# A minibinder against the dioxygenase domain of AB57_0577

The target is the Fe2OG dioxygenase domain of AB57_0577, a PKHD-type hydroxylase from Acinetobacter baumannii. The site is a largely hydrophobic patch of β-strands, bordered by loops that carry both polar and nonpolar side chains.

Target sequence: DIIPPLFNRYENQESFGFHVDNSIRRIRGTNERLRTDLSCTLFLSEPEEYEGGDLVVEDTYGYHEVKLPAGDMILYPSTSLHEVTAITSGCRIASFFWVQS

Starting binder, 76 residues: DDDEEAFIKFIEVIISVIEEFLEENPDPSIIVFSFELLDDGTLIIRYRSLNDPDKEYTSKKKVDFEKFRKFFKSLQ

A model of the two together, with the target as the first chain:
């Protein structure tokens, strides 16, 4: 099962500091709640279209800075700390959603 | 809205890729996926773990590609 995707647009010094995603979310159109085990980000902007805006994800080995081509995606545990760094130029568009395994 | 429908179809394919991946990898680390769509409707899926980035894996999936291709091409 999945939760419907969300879109993010970041520009002009916007950022999202380190956090963990909610582990329980409502399934749209029902009263049921679904645990979110995995977070997925689909990149919709090319890396050349913006400056900053790195997705930073923590795991047991340290931090990974990720800026993927449009059409690529990253999958990571919802319990991982992550942030999107400030956009200093251009516009970052991405879609993210959650997967229950 | 054709653009919205194309995006939804694209996401449905992505979800099926993730679900198939999870059958083989039930507790994944941080995984990056990249995609290449061939002219015959074969989607090449390449993925790697950021914890072992020198190893890249490849799988293939046939897709119903008109809607998927429309959205995918808009990203190129």

The structures and binding effects described here are all model predictions, and experiments might show something different.

In the starting complex, Ile31 and Phe33 on the binder's first strand make backbone hydrogen bonds to target Leu75 and Met73. The first helix lays a row of hydrophobic side chains across the site, and the second helix reaches target Ala70. Each design is made from the best one so far, called the reference, and compared with it. Replacements are always in the binder, and target residues are identified as such.

## Design 1: Ile14→Gly/Leu22→Pro/Pro28→Ala/Phe71→Met

This form of the binder is predicted to grip the target far less tightly than the starting design. In the first helix, position 14 loses target Met73 and position 22 loses target Leu38. Loop position 28 also leaves that leucine, and position 71 gives up a marginal contact with target Leu44. The binder shifts. Glycine and proline probably both unsettle the helix, though no single replacement can be blamed.

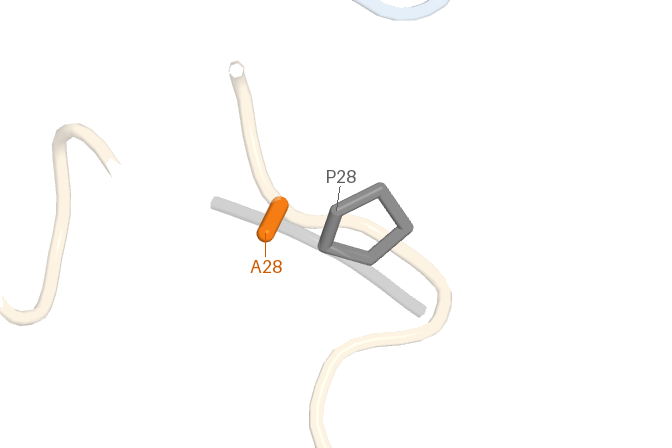
Pro28→Ala, with the old binder laid onto the new pose, old side chain gray and new orange; target residues, blue in the close-ups, are here too distant to draw. Only one of the repeated predictions is pictured each time, with dashes for its possible hydrogen bonds; the discussion ignores those that don't recur across predictions.

## Design 2: Phe7→Met/Phe10→Leu/Ile18→Lys/Leu50→Ile

Modeling suggests that the binder loses a great deal of affinity with these replacements. In the reference, Phe7 lies against target Pro5 and Phe7, Phe10 against target Leu42, and Leu50 against target His64. Ile18 sits among target Met73, Leu75 and Val99, plausibly a poor home for a charged lysine. The variant cannot be placed reliably, so its contacts are unknown.

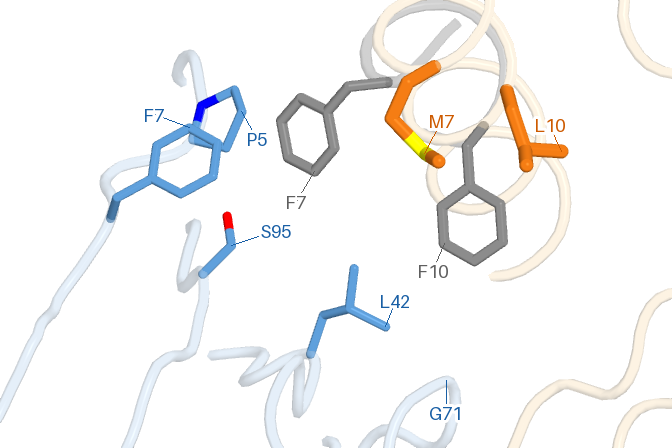
Phe7→Met/Phe10→Leu, with the variant laid onto the earlier pose beside target Pro5, Phe7 and Leu42.

## Design 3: Ile11→Val/Ile14→Leu/Ile18→Ala/Phe33→Arg

The binder bearing these replacements is expected to stick far worse than the reference. Phe33 both covers target Met73 and Leu75 and pairs with the target backbone; arginine does neither, forming a salt bridge to target Asp72 in a different binding pose. Val11 moves from target Phe97 to Val99, Leu14 adds target Leu75 and Phe97, and Ala18 only grazes target Leu38. The new contacts apparently cannot make up for the original hydrophobic fit.

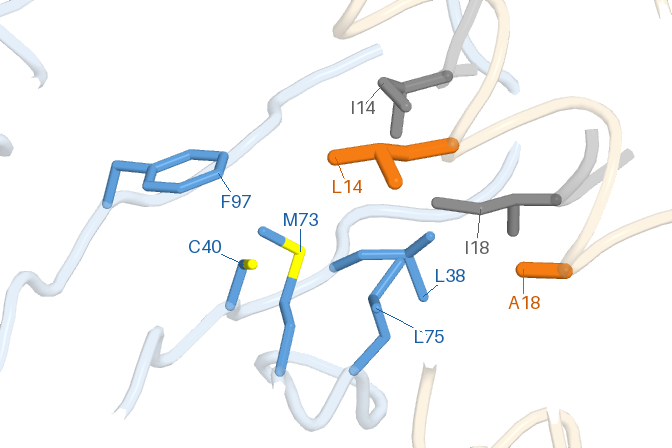
Ile14→Leu/Ile18→Ala, with the old binder laid onto the new pose near target Leu38, Met73, Leu75 and Phe97.

## Design 4: Glu19→Val/Ile30→Val/Leu50→Phe/Phe71→Val

With this set, computed binding deteriorates sharply. On the first strand, the shorter Val30 keeps target Val57 and Ile74 but loses target Asp59, His64 and Tyr76. Binder Asn51 also loses its hydrogen bond to target Asp59. Phe50 still meets target His64, while Val19 and Val71 lose contacts that were already faint. Thinner packing around position 30 is a reasonable suspect, though it is not isolated.

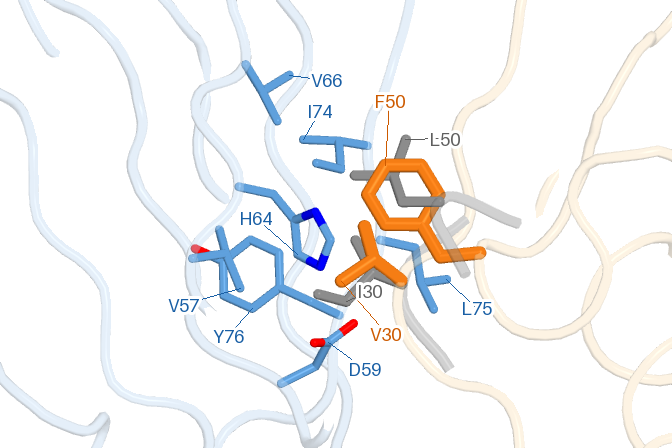
Ile30→Val/Leu50→Phe with target Val57, Asp59, His64, Ile74 and Tyr76.

## Design 5: Phe21→Trp/Ile31→Asn/Leu50→Trp/Phe71→Pro

These replacements send predicted binding steeply downward. Bulky tryptophans replace residues resting on target Leu75 and His64, a polar asparagine enters the pairing strand, and proline interrupts the second helix. Any of these could disturb the fit or the fold, but there is no trustworthy complex from which to tell.

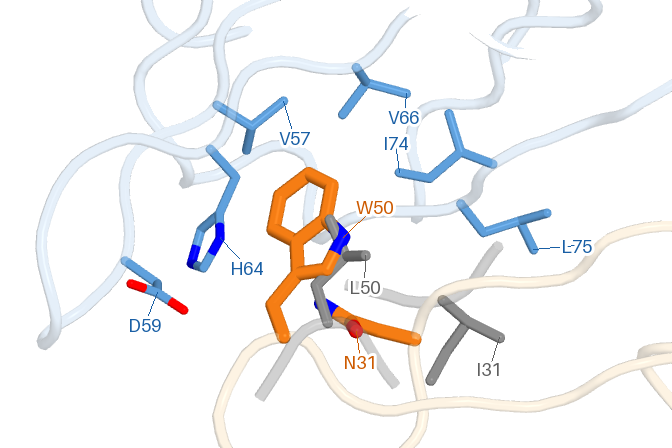
Leu50→Trp/Ile31→Asn with target Asp59, His64, Ile74 and Leu75.

## Design 6: Phe7→Leu/Glu19→Arg/Ile30→Leu/Ser34→Arg

This combination makes predicted binding stronger. Leu30 keeps target Val57, Asp59 and His64, gives up target Ile74 and Tyr76, and adds a backbone hydrogen bond to target Leu75. Leu7 stays on target Phe7 while trading target Pro5 for Leu44. Where their predecessors hardly reach the target, Arg19 hydrogen-bonds to the backbone of target Asp1 and Arg34 lies against target Asp72. Firmer strand pairing may help, but the credit belongs to the set, which is carried forward as the new reference.

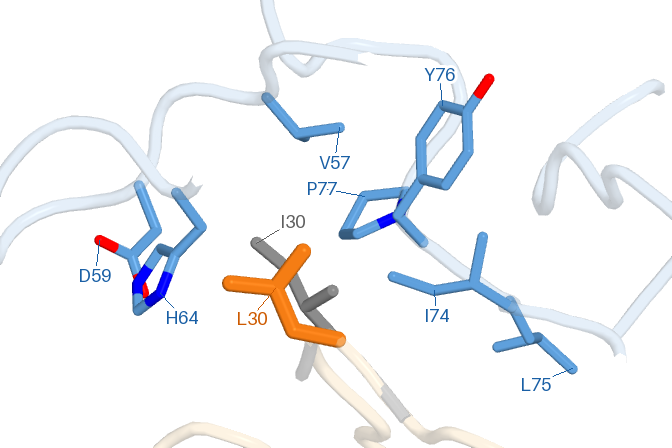
Ile30→Leu with target Val57, Asp59, His64 and Leu75.

## Design 7: Lys70→Leu

The Lys70→Leu form is predicted to grip the target about as tightly as the reference. Neither side chain at this second-helix position makes a lasting target contact, which may be why removing the charge matters so little. Lys70 stays.

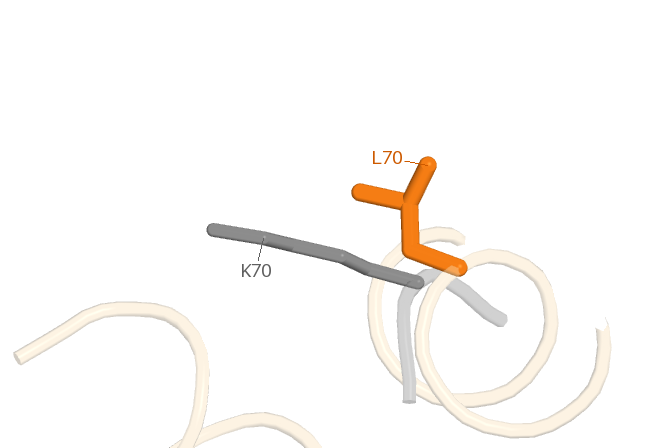
Lys70→Leu, with no target residue close enough to draw.

## Design 8: Ile18→Arg

Modeling suggests a large loss of affinity upon Ile18→Arg. Isoleucine fits against target Met73, Leu75 and Val99, whereas arginine rests only on target Leu38. The binder shifts, taking Leu7 off target Phe7 and Phe10 off target Leu42. Since this replacement stands alone, it is good evidence that a long, charged side chain suits this nonpolar patch poorly.

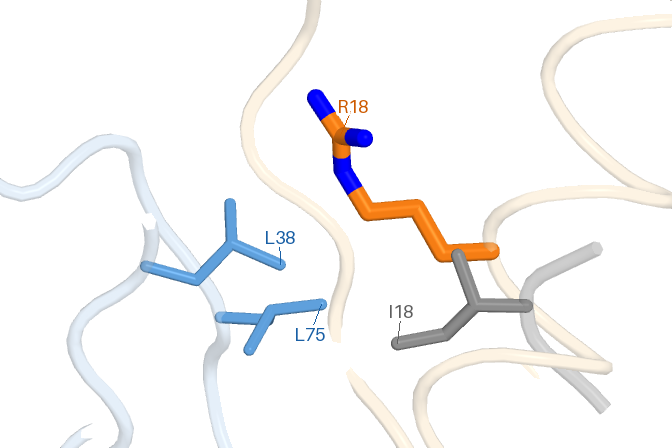
Ile18→Arg, with the old binder laid onto the new pose beside target Leu38 and Leu75.

## Design 9: Phe10→Tyr/Ile15→Leu/Ile31→Leu/Leu75→Phe

The binder bearing this set is expected to hold on far worse than the reference. Locally, little looks amiss. Tyr10 adds a hydrogen bond to the backbone of target Gly71, Leu15 trades target Phe97 for Val99, Leu31 leans on target Leu75, and binder Phe75 spreads from target Ala70 onto Leu44 and Gly71. However, Leu7 loses target Leu44, and Ile14 loses target Leu42 and Phe97. The helix may sit less well, although the contacts do not explain so large a drop.

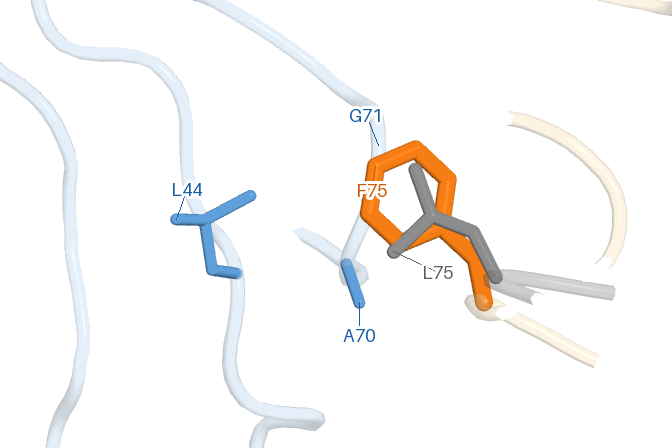
Binder Leu75→Phe with target Leu44, Ala70 and Gly71.

## Design 10: Lys73→Asp

With Lys73→Asp, computed binding improves over the reference. Neither residue at this second-helix position holds a contact with the target. Elsewhere, Leu7 moves from target Leu44 to Pro5, Ile15 gains target Val99, and Ile31 settles against target Leu75, while Ile11 and Ile14 leave target Leu42. The charge reversal may act indirectly, but these exchanges give no clear cause. Asp73 is carried forward in the new reference.

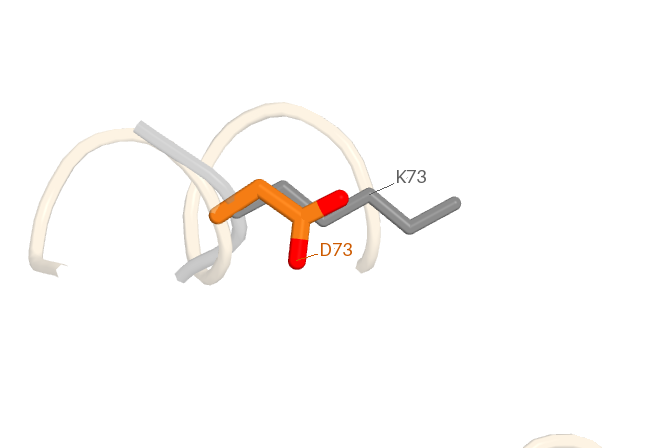
Lys73→Asp, with no target residue near enough to be shown.

## Design 11: Ile31→Ala

Ile31→Ala takes predicted binding a long way down. Alanine keeps both the backbone hydrogen bond and a packing contact with target Leu75. Its neighbors rearrange, though: Pro28 loses that leucine, Ser29 loses target Pro77, and Leu30 trades target Asp59 for Tyr76. Isoleucine's bulk and preference for β-strands may help hold this segment in shape.

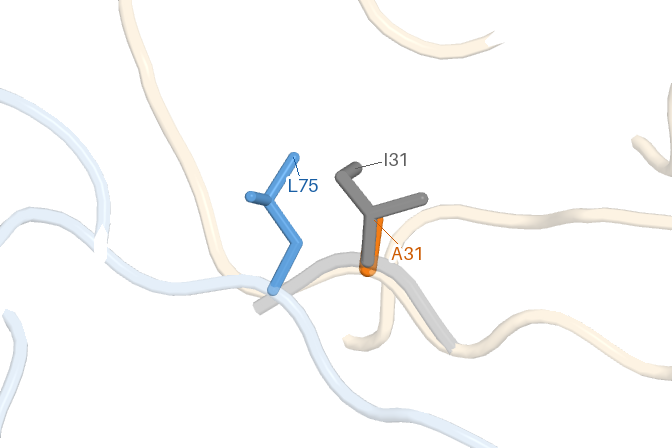
Ile31→Ala beside target Leu75.

## Design 12: Ser29→Met/Val32→Tyr/Phe33→Val/Arg34→His

These replacements make modeled binding much weaker. Met29 moves from target Pro77 to Asp59 and Tyr61, Tyr32 adds target Val66, and His34 hydrogen-bonds to target Asp72. Val33 still pairs with target Met73 but no longer reaches target Leu75, and binder Phe10 leaves target Leu42. Losing the ring at position 33 may be costly, as in design 3, though both cases involve other replacements.

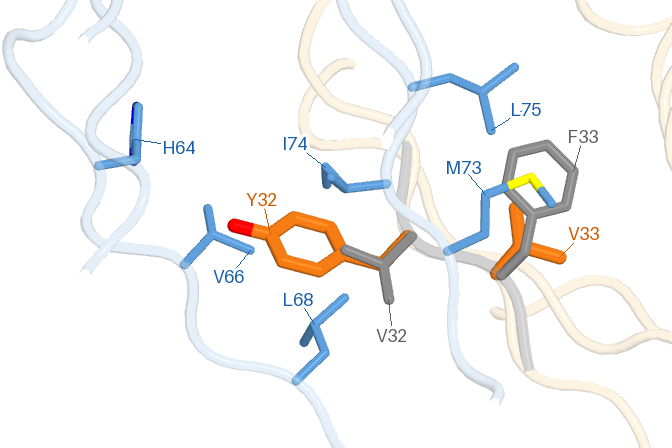
Val32→Tyr/Phe33→Val with target Val66, Leu68, Met73, Ile74 and Leu75.

## Design 13: Val32→Ile

The Val32→Ile form is predicted to grip less tightly. Both side chains sit on target Leu68 and Ile74, so the extra carbon finds no new partner. Farther along the strand, Phe35 loses target Met73, and the first helix exchanges some contacts. Valine may already fill the available space.

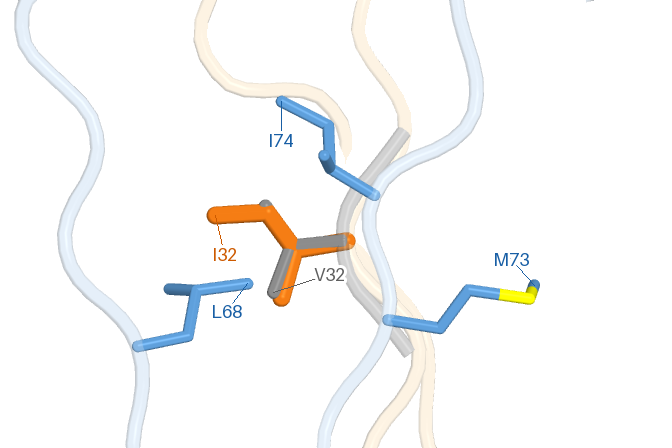
Val32→Ile with target Leu68, Met73 and Ile74.

## Design 14: Ile18→Thr/Ser29→Tyr/Ile31→Ala/Val32→Ile

Modeling suggests that the binder loses much of its affinity here. The smaller, more polar Thr18 only skims target Leu75 and Val99, and Tyr29 only brushes target Pro77 and nearby residues. Ala31 keeps its backbone bond to target Leu75 without the packing, Ile32 loses target Ile74, and Leu30 loses its own backbone bond. The result is consistent with the replacements at 31 and 32 each being unfavorable alone.

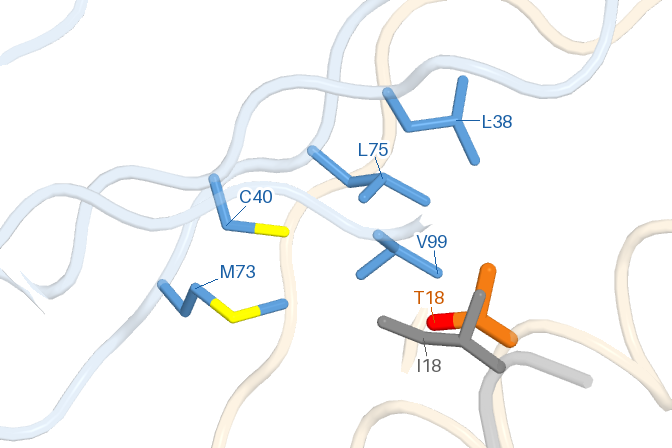
Ile18→Thr with target Leu38, Met73, Leu75 and Val99.

## Design 15: Arg19→Tyr/Pro28→Tyr/Arg34→Lys/Asn51→Leu

The binder bearing these replacements is expected to stick less well than the reference. Tyr19 turns glancing contacts with target Val99 and Gln100 into packing and bonds to the latter's backbone, while Lys34 forms a salt bridge with target Asp72. In the loops, however, Tyr28 abandons target Leu38 and Leu75, and Leu51 loses both the hydrogen bond to target Asp59 and the contact with target Tyr61. The loop losses may outweigh the gains.

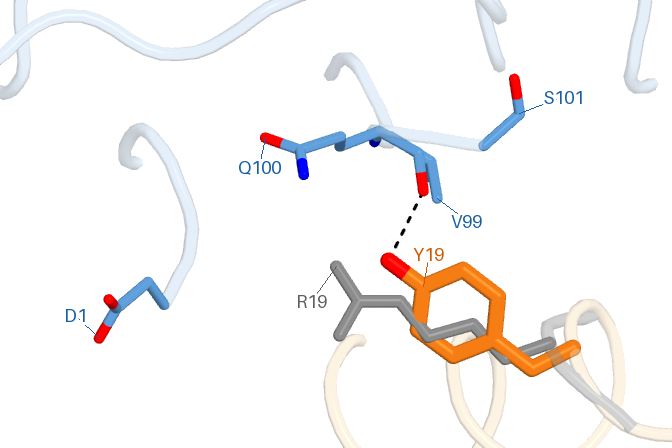
Arg19→Tyr with target Asp1, Val99, Gln100 and Ser101.

## Design 16: Phe10→Tyr

With Phe10→Tyr alone, computed binding deteriorates. The ring stays on target Leu42, and the tyrosine hydrogen-bonds to the backbone of target Gly71, as in design 9. Nearby helix contacts shuffle, with Ile11 and Ile14 gaining target Leu42 and Ile15 losing target Val99. Perhaps the new bond does not repay the cost of taking a hydroxyl out of water.

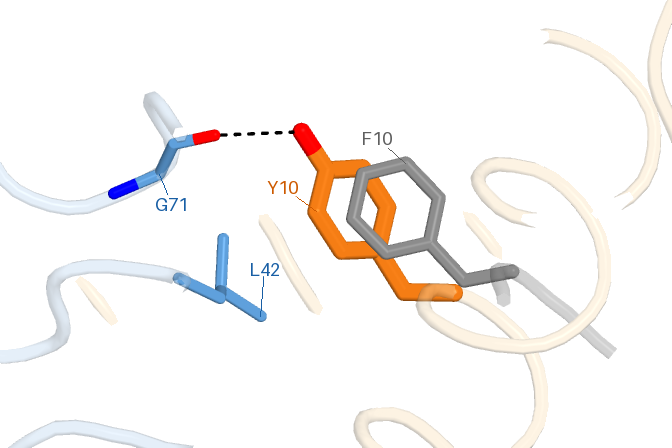
Phe10→Tyr with target Leu42 and Gly71.

## Design 17: Ile14→Val/Arg34→Ser/Ser49→Asp/Arg69→Lys

For this set, the predicted direction of binding is downward. Val14 keeps target Met73 and adds target Phe97, Ser34 stays at the fringe of target Asp72, and positions 49 and 69 remain off the interface. Among other exchanges, Leu7 loses target Pro5 and Pro28 loses target Leu75. The contacts single out no cause.

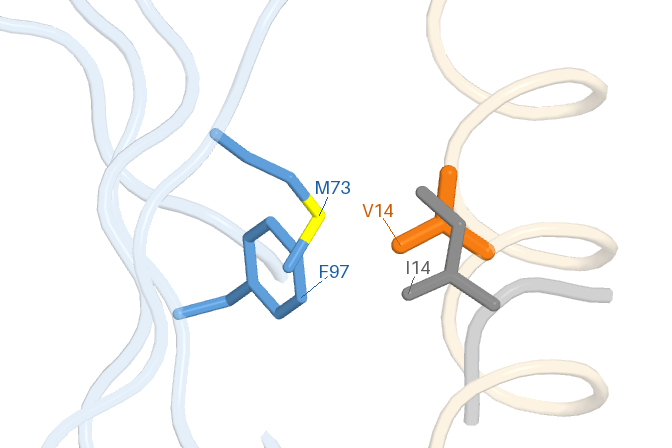
Ile14→Val with target Met73 and Phe97.

## Design 18: Ser29→Tyr

Ser29→Tyr makes predicted binding weaker. The loop tyrosine keeps target Pro77, lies against target Asp59 and hydrogen-bonds to the backbone of target Glu58. Meanwhile Asn51 loses its bond to target Asp59, and Ile31 loses its packing against target Leu75. The large ring seems to make its contacts at the expense of existing ones.

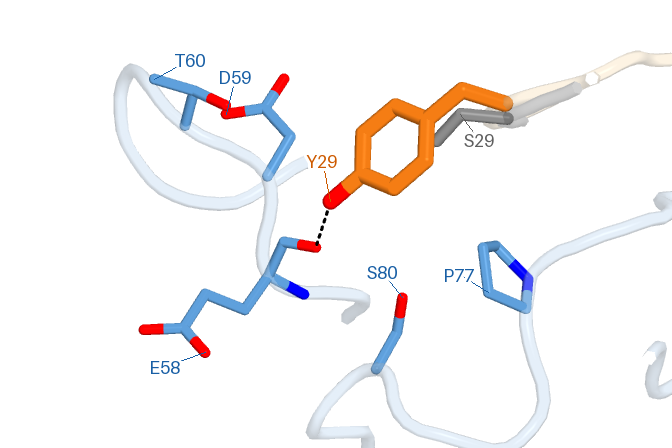
Ser29→Tyr with target Glu58, Asp59 and Pro77.

## Design 19: Phe10→Lys

The Phe10→Lys form is predicted to grip far less tightly. Lysine leaves target Leu42 and finds no stable partner, while Leu7 comes off target Pro5 and Ser29 off target Pro77. Taken with the milder loss for tyrosine, this suggests that position 10 does best with a nonpolar ring.

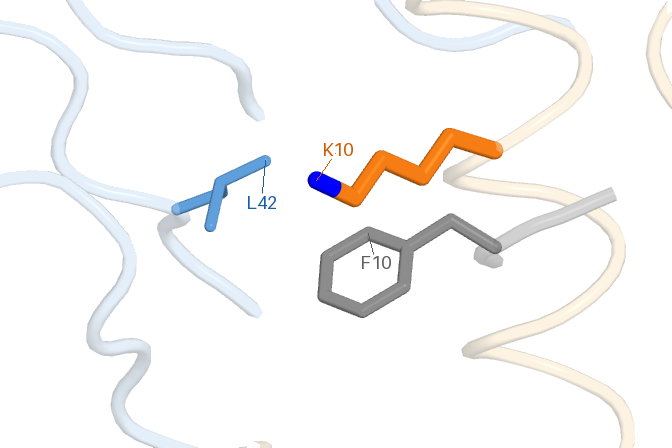
Phe10→Lys beside target Leu42.

## The final design

The best binder overall is design 10, which carries Phe7→Leu/Glu19→Arg/Ile30→Leu/Ser34→Arg/Lys73→Asp. It is predicted to bind better than the starting design, and its interface is modeled with confidence.

Final sequence: DDDEEALIKFIEVIISVIREFLEENPDPSLIVFRFELLDDGTLIIRYRSLNDPDKEYTSKKKVDFEKFRKFFDSLQ

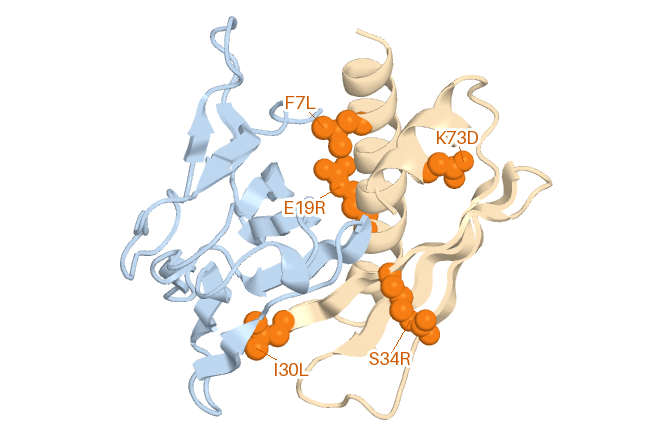
The whole final complex, with the target pale blue, the binder pale orange and the side chains that differ from the start as orange spheres.

## What this target wants from a binder

The predictions favor a strand that pairs with the backbone of target Met73 and Leu75 and carries hydrophobic side chains on both faces. Single replacements support isoleucine over alanine at binder position 31, and valine over the larger isoleucine at 32. Leucine at 30 and phenylalanine at 33 are also favored, though that evidence comes from combined replacements.

Beside the strand, they favor a nonpolar helix face, most clearly Phe10 against target Leu42 and Ile18 against target Leu75 and Val99. Aliphatic residues at 7, 11, 14, 15 and 22 complete that face. In the loops, the favored arrangement has Pro28 against target Leu38, a small serine at 29, and Asn51 bonded to target Asp59. Aspartate is preferred to lysine at binder position 73, for reasons the contacts leave open.

The predictions argue against positive charge at 10 or 18, trimming the strand's hydrophobic side chains, extra bulk at 29 or 32 and, less certainly, glycine or proline in the helices. They also counsel against adding a hydrogen bond or salt bridge for its own sake, since designs that gain one while disturbing the existing packing repeatedly lose predicted affinity.